# Designing a nanobody against a bacterial nuclear transport factor 2 family protein

Target sequence: MTKVAENAAIEVMENHIDALNNLDEERLIKTLHFPHYRLAGTRLTCWHTSERYLADFRERAGDRWASSRWNKLDVQRSSNEKVHLLVEVIRLDNYDKVITSFESLWVITQQEQKWAALFRSSFAES

Starting nanobody, numbered sequentially rather than by an antibody scheme: EVQLQASGGGLVQAGGSLRLSCAASGSSYRIESMAWYRQSPGKERELVAKSVSRRTFYADSVKGRFTISNDAAKNTVDLQMNSLKPEDTAVYYCNAYVLLLGPRIITGSEVWGQGTQVTVSS

Predicted complex (target, then binder):
């Protein structure tokens, strides 16, 4: 039944945002498969390893960003091993003011008994 | 529906302390963050303190004097206000961002409590 897969995918997303907001690098990479892919506009980024992902993550010094929220997590389609989530994310500064919000499609897969995000296609604005 | 109940306001002399408390109630939700805002007459509502995950954020004007803390067992967030100044006089509002756990979709929602008056006299 796909409901188990859908619940697992939701848990990945909740763990991801909690790890992100807590700056918890170990928990953050546990929510991702590697290689991990992000399509923004037409630019595809591939992080082959968690170390490369964390290097980019750490380079956010000077960023206004303080926290992020999921405004929507909507299961679009699922199988026993794959879930497509249409999400909306809100990024906030230190004053709880919105920096930006955008939609993203996340693909969560079970590989080697691990549910994690493989791919995301983001409509982030520059 | 999620509801927030704030309490703990009052009148205090400068240099004194107060503790505000905010309790969340309802069903089918998860709390993403909780915060305290304040509003003085003629001014916009401003963030005082915010708790998200295990991180806290403070307005510059209250750093070192105010402490936000969570009580996971009681589903509450408190604001301990020490060394109070007349400029801290305001209506204080509890705020939460919650995920509403629907059967087909999870959506975010911002919830506000009723204000509680804090008055600091000289």
């Amino acid at each position: 039944m796909t409901k188990v897969a859908e619940n697992a995918a939701i848990e990945v997303m909740e763990n991801h945002i909690d790890a992100l907001n807590n700056l918890d690098e170990e928990r953050l990479i546990k929510t991702l498969h590697f290689p991990h892919y992000r399509l923004a506009g037409t630019r595809l980024t591939c992080w082959h390893t968690s170390e490369r992902y964390l290097a980019d993550f750490r380079e956010r010094a000077g960023d206004r960003w303080a926290s992020s929220r999921w405004n929507k997590l909507d299961v679009q389609r699922s199988s026993n091993e794959k879930v497509h989530l249409l999400v909306e994310v809100i990024r906030l500064d230190n004053y709880d003011k919105v920096i930006t919000s955008f939609e993203s499609l996340w693909v969560i897969t079970q590989q080697e008994q691990k549910w994690a995000a493989l791919f995301r296609s983001s409509f982030a604005e520059s | 529906e999620v509801q927030l109940q704030a309490s703990g306001g009052g009148l205090v002399q400068a240099g004194g302390s107060l503790r505000l408390s905010c309790a969340a109630s309802g069903s089918s939700y998860r709390i993403e963050s909780m915060a305290w805002y304040r509003q003085s007459p003629g001014k916009e509502r401003e963030l005082v303190a915010k708790s998200v995950s295990r991180r806290t954020f403070y307005a510059d004007s209250v750093k070192g004097r105010f402490t936000i803390s969570n009580d996971a067992a009681k589903n509450t967030v408190d604001l301990q206000m020490n060394s109070l100044k007349p400029e801290d006089t305001a209506v204080y509002y509890c705020n939460a961002y919650v995920l509403l756990l629907g059967p087909r979709i999870i959506t975010g929602s911002e919830v506000w409590g009723q204000g509680t008056q804090v008055t600091v006299s000289s």

All structures and binding effects described here were computed, not measured.

## The CDR2 and CDR3 loops

The first variant changed the nanobody's R to F at position 55 and P to E at position 103, and it came out far behind the starting design in the prediction. R55, in CDR2, had hydrogen-bonded to the backbone of target N21 and A66 and rested against N22 and L23, while P103, in CDR3, only grazed target K3. The variant could not be placed reliably. Phenylalanine cannot donate arginine's hydrogen bonds, which makes position 55 the likelier cause.

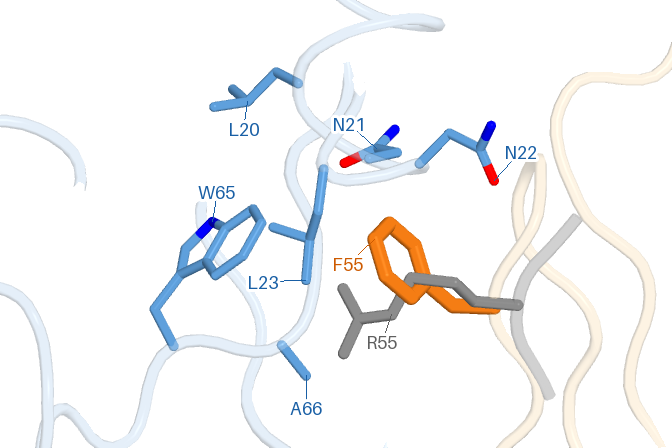
R to F at position 55 near target N21, N22, L23 and A66, overlaid on the earlier design's pose, with the old side chain gray, the new one orange and target residues blue. The close-ups each come from a single predicted structure, whose polar contacts are dashed; only those that persist from model to model count as bonds in the text.

Mutating Y to I at position 97 and G to Q at position 108 sharply reduced predicted binding. In CDR3, Y97 had lain against target R69 and hydrogen-bonded to N71, and G108 had paired backbone to backbone with N71. No dependable pose emerged. Isoleucine lacks the tyrosine hydroxyl, and glutamine adds bulk where the chains run close, so either could have been responsible.

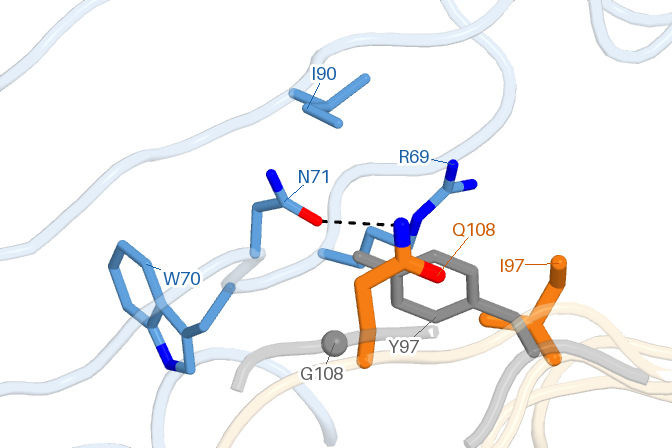
Y to I at position 97 and G to Q at position 108, with target R69, W70, N71 and I90.

A variant with S to G at position 53 and I to V at position 105 outperformed the starting design in silico. In CDR2, S53 had hydrogen-bonded to target D18 and touched N21, whereas glycine only brushed N22. V105 kept the isoleucine's contacts with target K72 and D74. Elsewhere, the nanobody's F57 reached target N94, L99 reached W70, R104 formed a salt bridge with E6, and R54 was no longer near the like-charged R27. The smaller residues may have let the loops settle better, though neither was tested alone. This variant became the template, the running best on which further mutations were made.

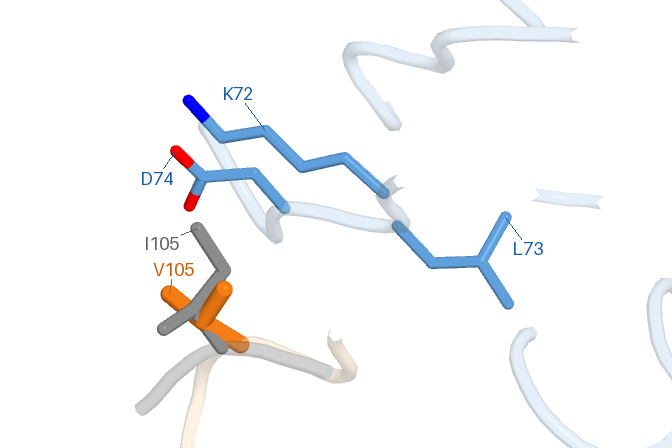
I to V at position 105, with target K72, L73 and D74.

Changing R to E at position 55 and I to L at position 106 was expected to reduce affinity greatly. I106, in CDR3, had sat against target I10 and L73 and shared a backbone hydrogen bond with L73. The prediction gave no trustworthy arrangement. Leucine is a modest change, but glutamate cannot donate hydrogen bonds to backbone carbonyls as arginine can, so suspicion again fell on position 55.

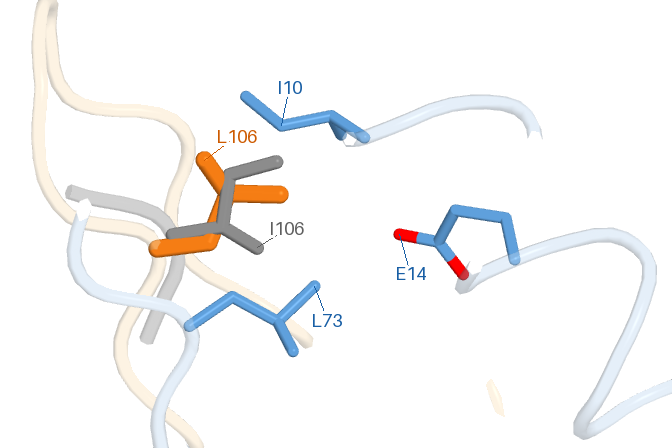
I to L at position 106, with target I10, E14 and L73.

## CDR2 around target N21 and A66

With V to A at position 52 and F to P at position 57, the nanobody fell far behind the template in the prediction. V52 had covered target N21 and S67, and F57 had covered A66 and N94; neither replacement held a steady contact. Nearby, the nanobody's K50 lost its hydrogen bond to target S67, and R55 lost touch with L23. The larger side chains probably supported this face, and proline may also have distorted the backbone.

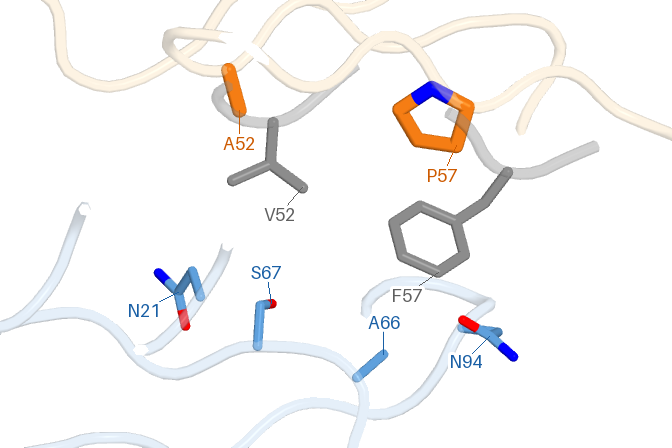
V to A at position 52 and F to P at position 57, with target N21, A66, S67 and N94.

Next came S to N at position 33 and R to H at position 55, a pair that underperformed badly in silico. N33, in CDR1, turned a glancing contact with target R69 into a hydrogen bond. H55, however, kept only the contact with target N22, probably being too short to reach the backbone of N21 and A66. The nanobody's K50 shifted from target S67 toward D93 and N94, and Y37 lost its hydrogen bond to target D96. The new bonds evidently did not compensate.

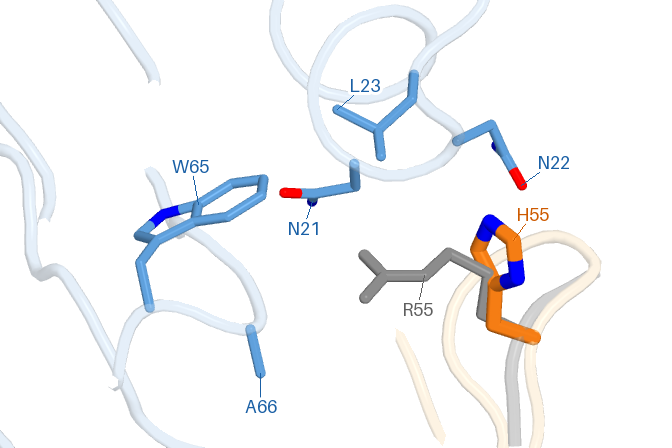
R to H at position 55, with target N21, N22, L23 and A66.

## CDR3 along the target strand

Predicted binding dropped steeply with R to Y at position 104 and G to Y at position 108. R104 had formed a salt bridge with target E6 and both touched and hydrogen-bonded to V75. The variant had no reliable pose. Tyrosine removes the charge at 104 and may crowd the backbone pairing at 108, and these effects could not be separated.

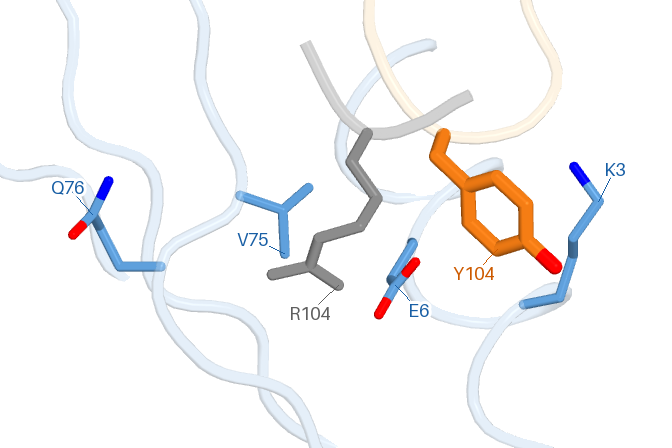
R to Y at position 104, with target K3, E6, V75 and Q76.

The variant carrying R to G at position 54 and G to S at position 108 also came out far behind in the prediction. G54, in CDR2, kept the backbone hydrogen bond to target N22 but lost the arginine's packing there. S108 preserved the pairing with target N71 and added contacts with R69 and N71. However, the nanobody's Y97 lost its hydrogen bond to N71, and L99 left target W70. Even a small side chain at 108 may displace its neighbors, although glycine at 54 could also have loosened CDR2.

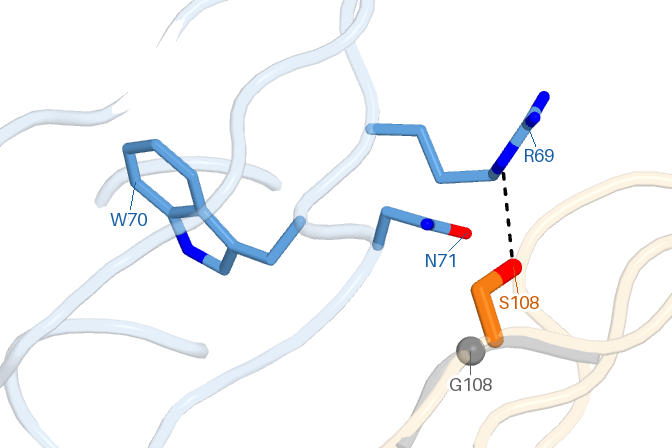
G to S at position 108, with target R69, W70 and N71.

## The center and edges of the interface

Mutating K to Q at position 50 and T to K at position 107 was predicted to weaken binding greatly. K50, in CDR2, had made a salt bridge with target D96 and a hydrogen bond to S67, despite lying near the positive R69. T107, in CDR3, had scarcely met target N71. No convincing pose was found. Neutral glutamine cannot form the salt bridge, a plausible cause, though the added lysine may have contributed.

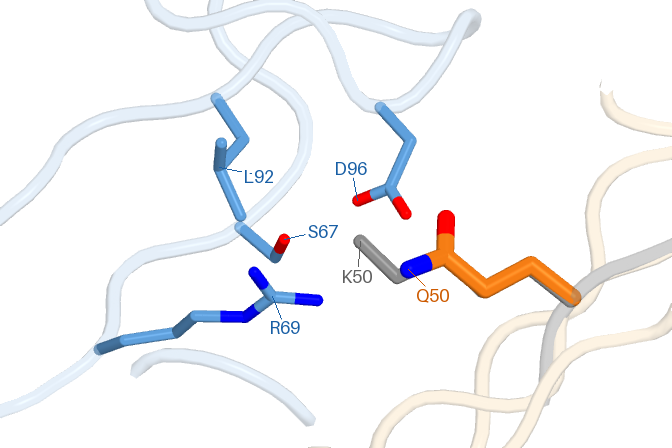
K to Q at position 50 near target S67, R69, L92 and D96, overlaid on the earlier design's pose.

Predicted binding was essentially unchanged by R to E at position 54 and P to E at position 103, and the template was retained. Both positions kept their backbone hydrogen bonds, 54 to target N22 and 103 to target K3. Bonds made by the main chain can survive even a charge reversal. The tolerance of E103 also suggested that F55 had been the problem in the first variant.

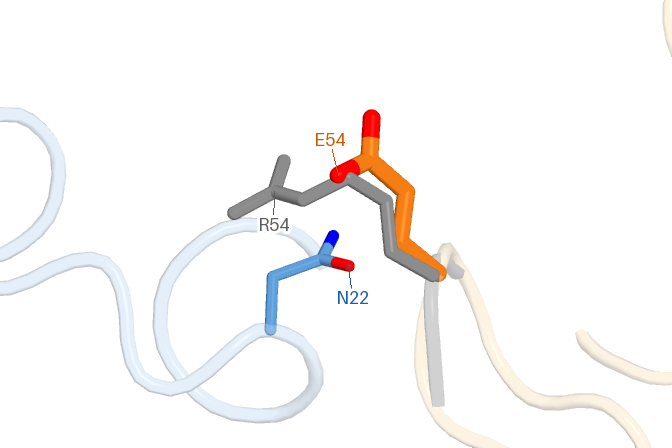
R to E at position 54, with target N22.

Positive residues at the same sites, R to K at position 54 and P to R at position 103, left the variant about level with the template in silico, and it was not carried forward. K54 kept the backbone bond to target N22. R103 made no steady contact, and the neighboring R104 lost a hydrogen bond to the backbone of target V75. Neither position seemed to depend much on charge.

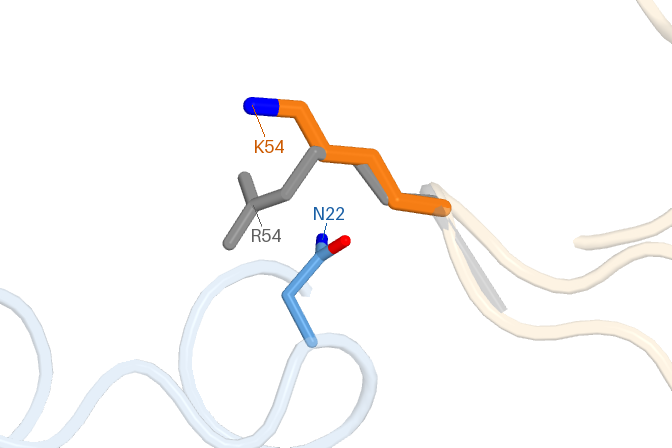
R to K at position 54, with target N22.

A variant with Y to I at position 97 and T to S at position 107 underperformed by a wide margin in silico. In the template, Y97 hydrogen-bonded to the backbone of target W70 as well as to N71, and lay against R69. The complex could not be modelled with confidence. Since serine is a mild change at a position with little contact, losing the tyrosine was the more probable cause.

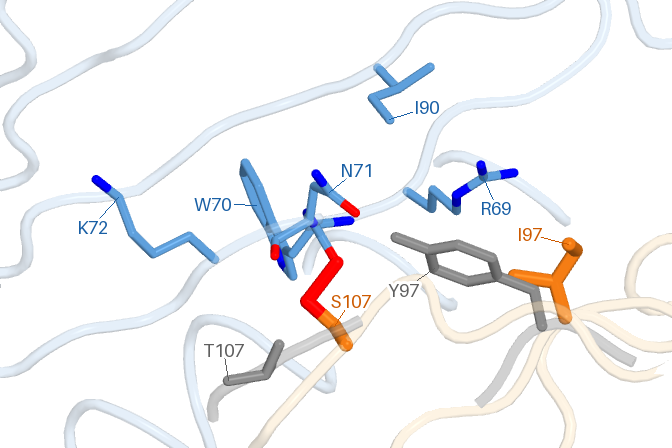
Y to I at position 97 and T to S at position 107, with target R69, W70, N71 and K72.

## The helix at E14 and the strand at N71

Changing R to P at position 30 and L to W at position 101 reduced predicted binding. R30, in CDR1, had formed a salt bridge with target E14, and proline made no steady contact. W101, in CDR3, pressed against target I10 and E14, where leucine had only skimmed E14. The nanobody also gained a hydrogen bond from D60 to target Y95 and a salt bridge from E110 to target R69. These gains apparently did not make up for replacing the arginine.

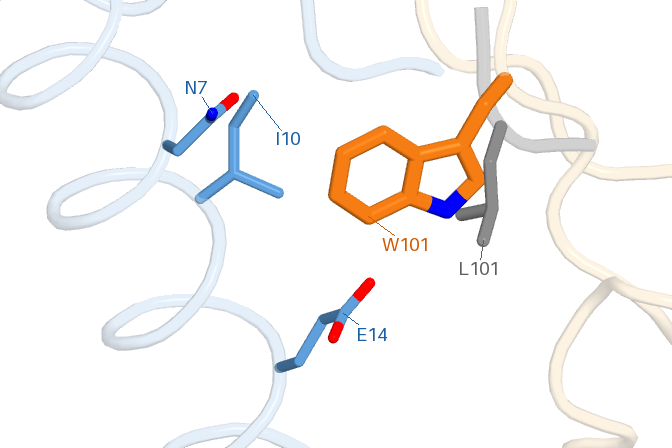
L to W at position 101, with target N7, I10 and E14.

The combination of R to A at position 54 and Y to N at position 97 was expected to cut affinity severely. A54 retained the backbone bond to target N22. N97 still touched target R69 but bonded to neither W70 nor N71. Given the earlier tolerance at 54, the likelier explanation was that asparagine, though polar, lacked tyrosine's reach.

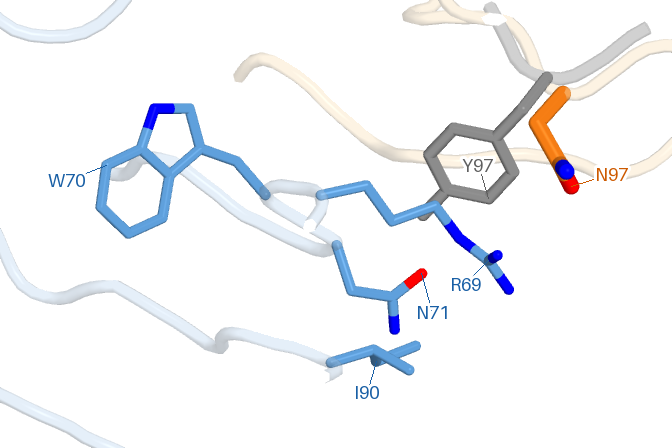
Y to N at position 97, with target R69, W70, N71 and I90.

## The D96 contact and the CDR3 pairing

With K to G at position 50 and I to L at position 106, the variant finished far behind in the prediction. L106 reproduced the isoleucine's contacts with target I10 and L73, including the backbone bond. G50 lost all steady contact, including with target D96 and S67, which pointed to the missing lysine as the main cost.

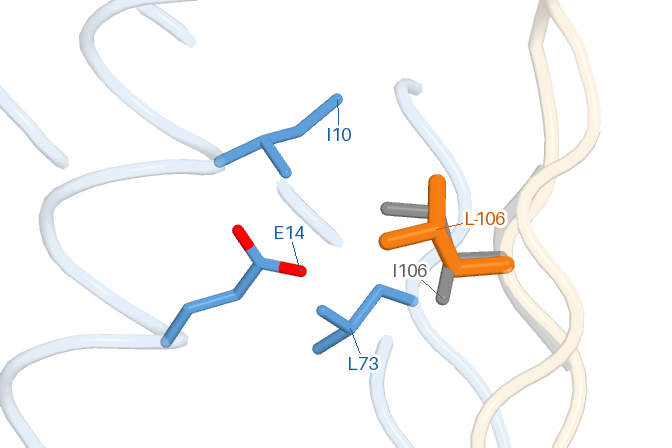
I to L at position 106, with target I10, E14 and L73.

Predicted binding was also greatly reduced by K to H at position 50 and G to L at position 108, and no reliable pose was obtained. Histidine is shorter than lysine and mostly neutral, making it a poor partner for target D96. Leucine probably crowded the backbone pairing with target N71. Either could have been enough.

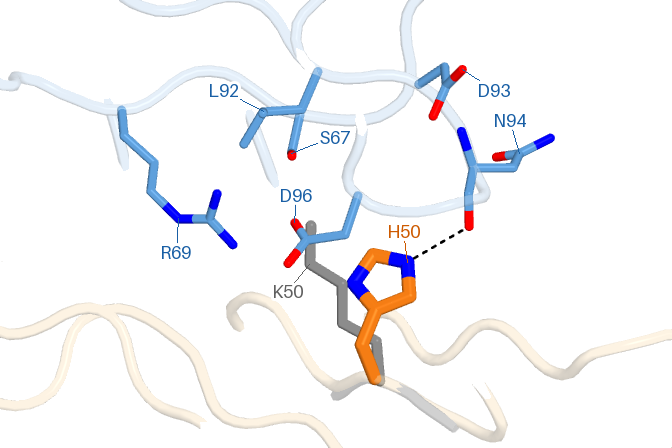
K to H at position 50, with target S67, R69, N94 and D96.

A variant with R to A at position 54 and V to F at position 105 underperformed the template in silico. A54 again kept its backbone bond to target N22. F105 touched target D74 but no longer K72. The nanobody's L99 left target W70, and P103 and R104 lost hydrogen bonds to target K3 and V75, respectively. The bulky ring may have shifted CDR3, although a cost from alanine could not be excluded.

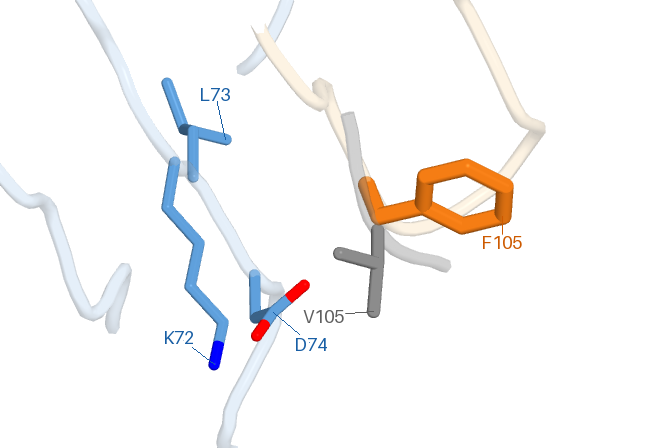
V to F at position 105, with target K72, L73 and D74.

## CDR1 facing the target helix

Mutating I to V at position 31 and E to K at position 32 improved predicted binding. Position 31 had no steady contact before or after. E32 had only grazed target I17 and N21, whereas K32 formed salt bridges with target E14 and D18. The nanobody's L99 also gained contact with E14, and R54 gained a salt bridge with target D24 while coming near R27 again. Placing a positive charge beside these acidic helix residues was the likely benefit, though it was not tested alone. Both mutations were kept.

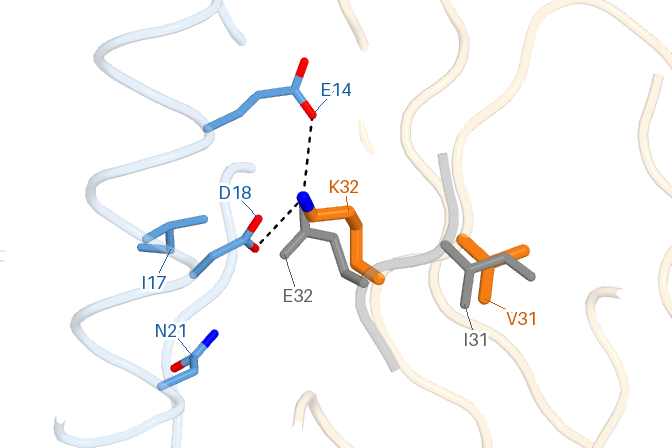
I to V at position 31 and E to K at position 32, with target E14, I17, D18 and N21.

## What the target wants from a binder

That variant was the best overall, carrying G53, V105, V31 and K32. It came out far ahead of the starting design in the prediction, with a confidently modelled interface.

Final nanobody: EVQLQASGGGLVQAGGSLRLSCAASGSSYRVKSMAWYRQSPGKERELVAKSVGRRTFYADSVKGRFTISNDAAKNTVDLQMNSLKPEDTAVYYCNAYVLLLGPRVITGSEVWGQGTQVTVSS

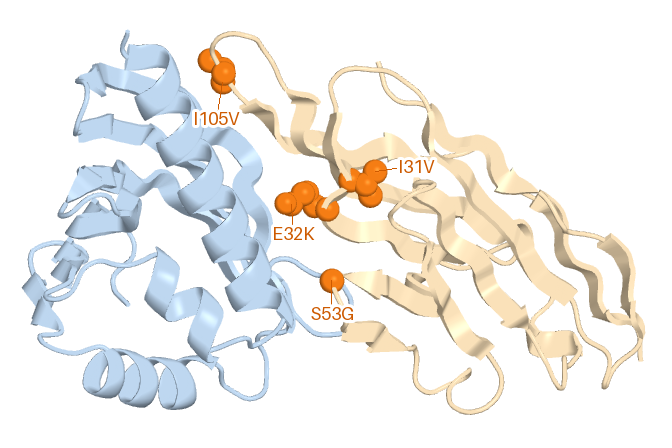
The whole final complex, with the target pale blue, the nanobody pale orange and the side chains that differ from the start as orange spheres.

Because mutations came in pairs, preferences at single positions are inferences. The predictions favor positive side chains facing the target's acidic residues: R30 and K32 at the helix bearing E14 and D18, and K50 at D96. The framework residues Y37 and L47 also met target D96 but were never varied. In CDR2, the predictions favor R55 for reaching the backbone of target N21 and A66, flanked by hydrophobic V52 and F57, with a small glycine at 53.

In CDR3, they favor a close fit along the target strand: tyrosine at 97 for W70 and N71, glycine at 108 beside N71, a compact valine at 105 against D74, and an aliphatic residue at 106 against I10 and L73. Positions 54 and 103 accepted either charge. The changes to avoid, by these predictions, are replacing K50, R55 or Y97, adding a side chain at 108, and probably putting a bulky ring at 105, since extra contacts elsewhere did not rescue such variants.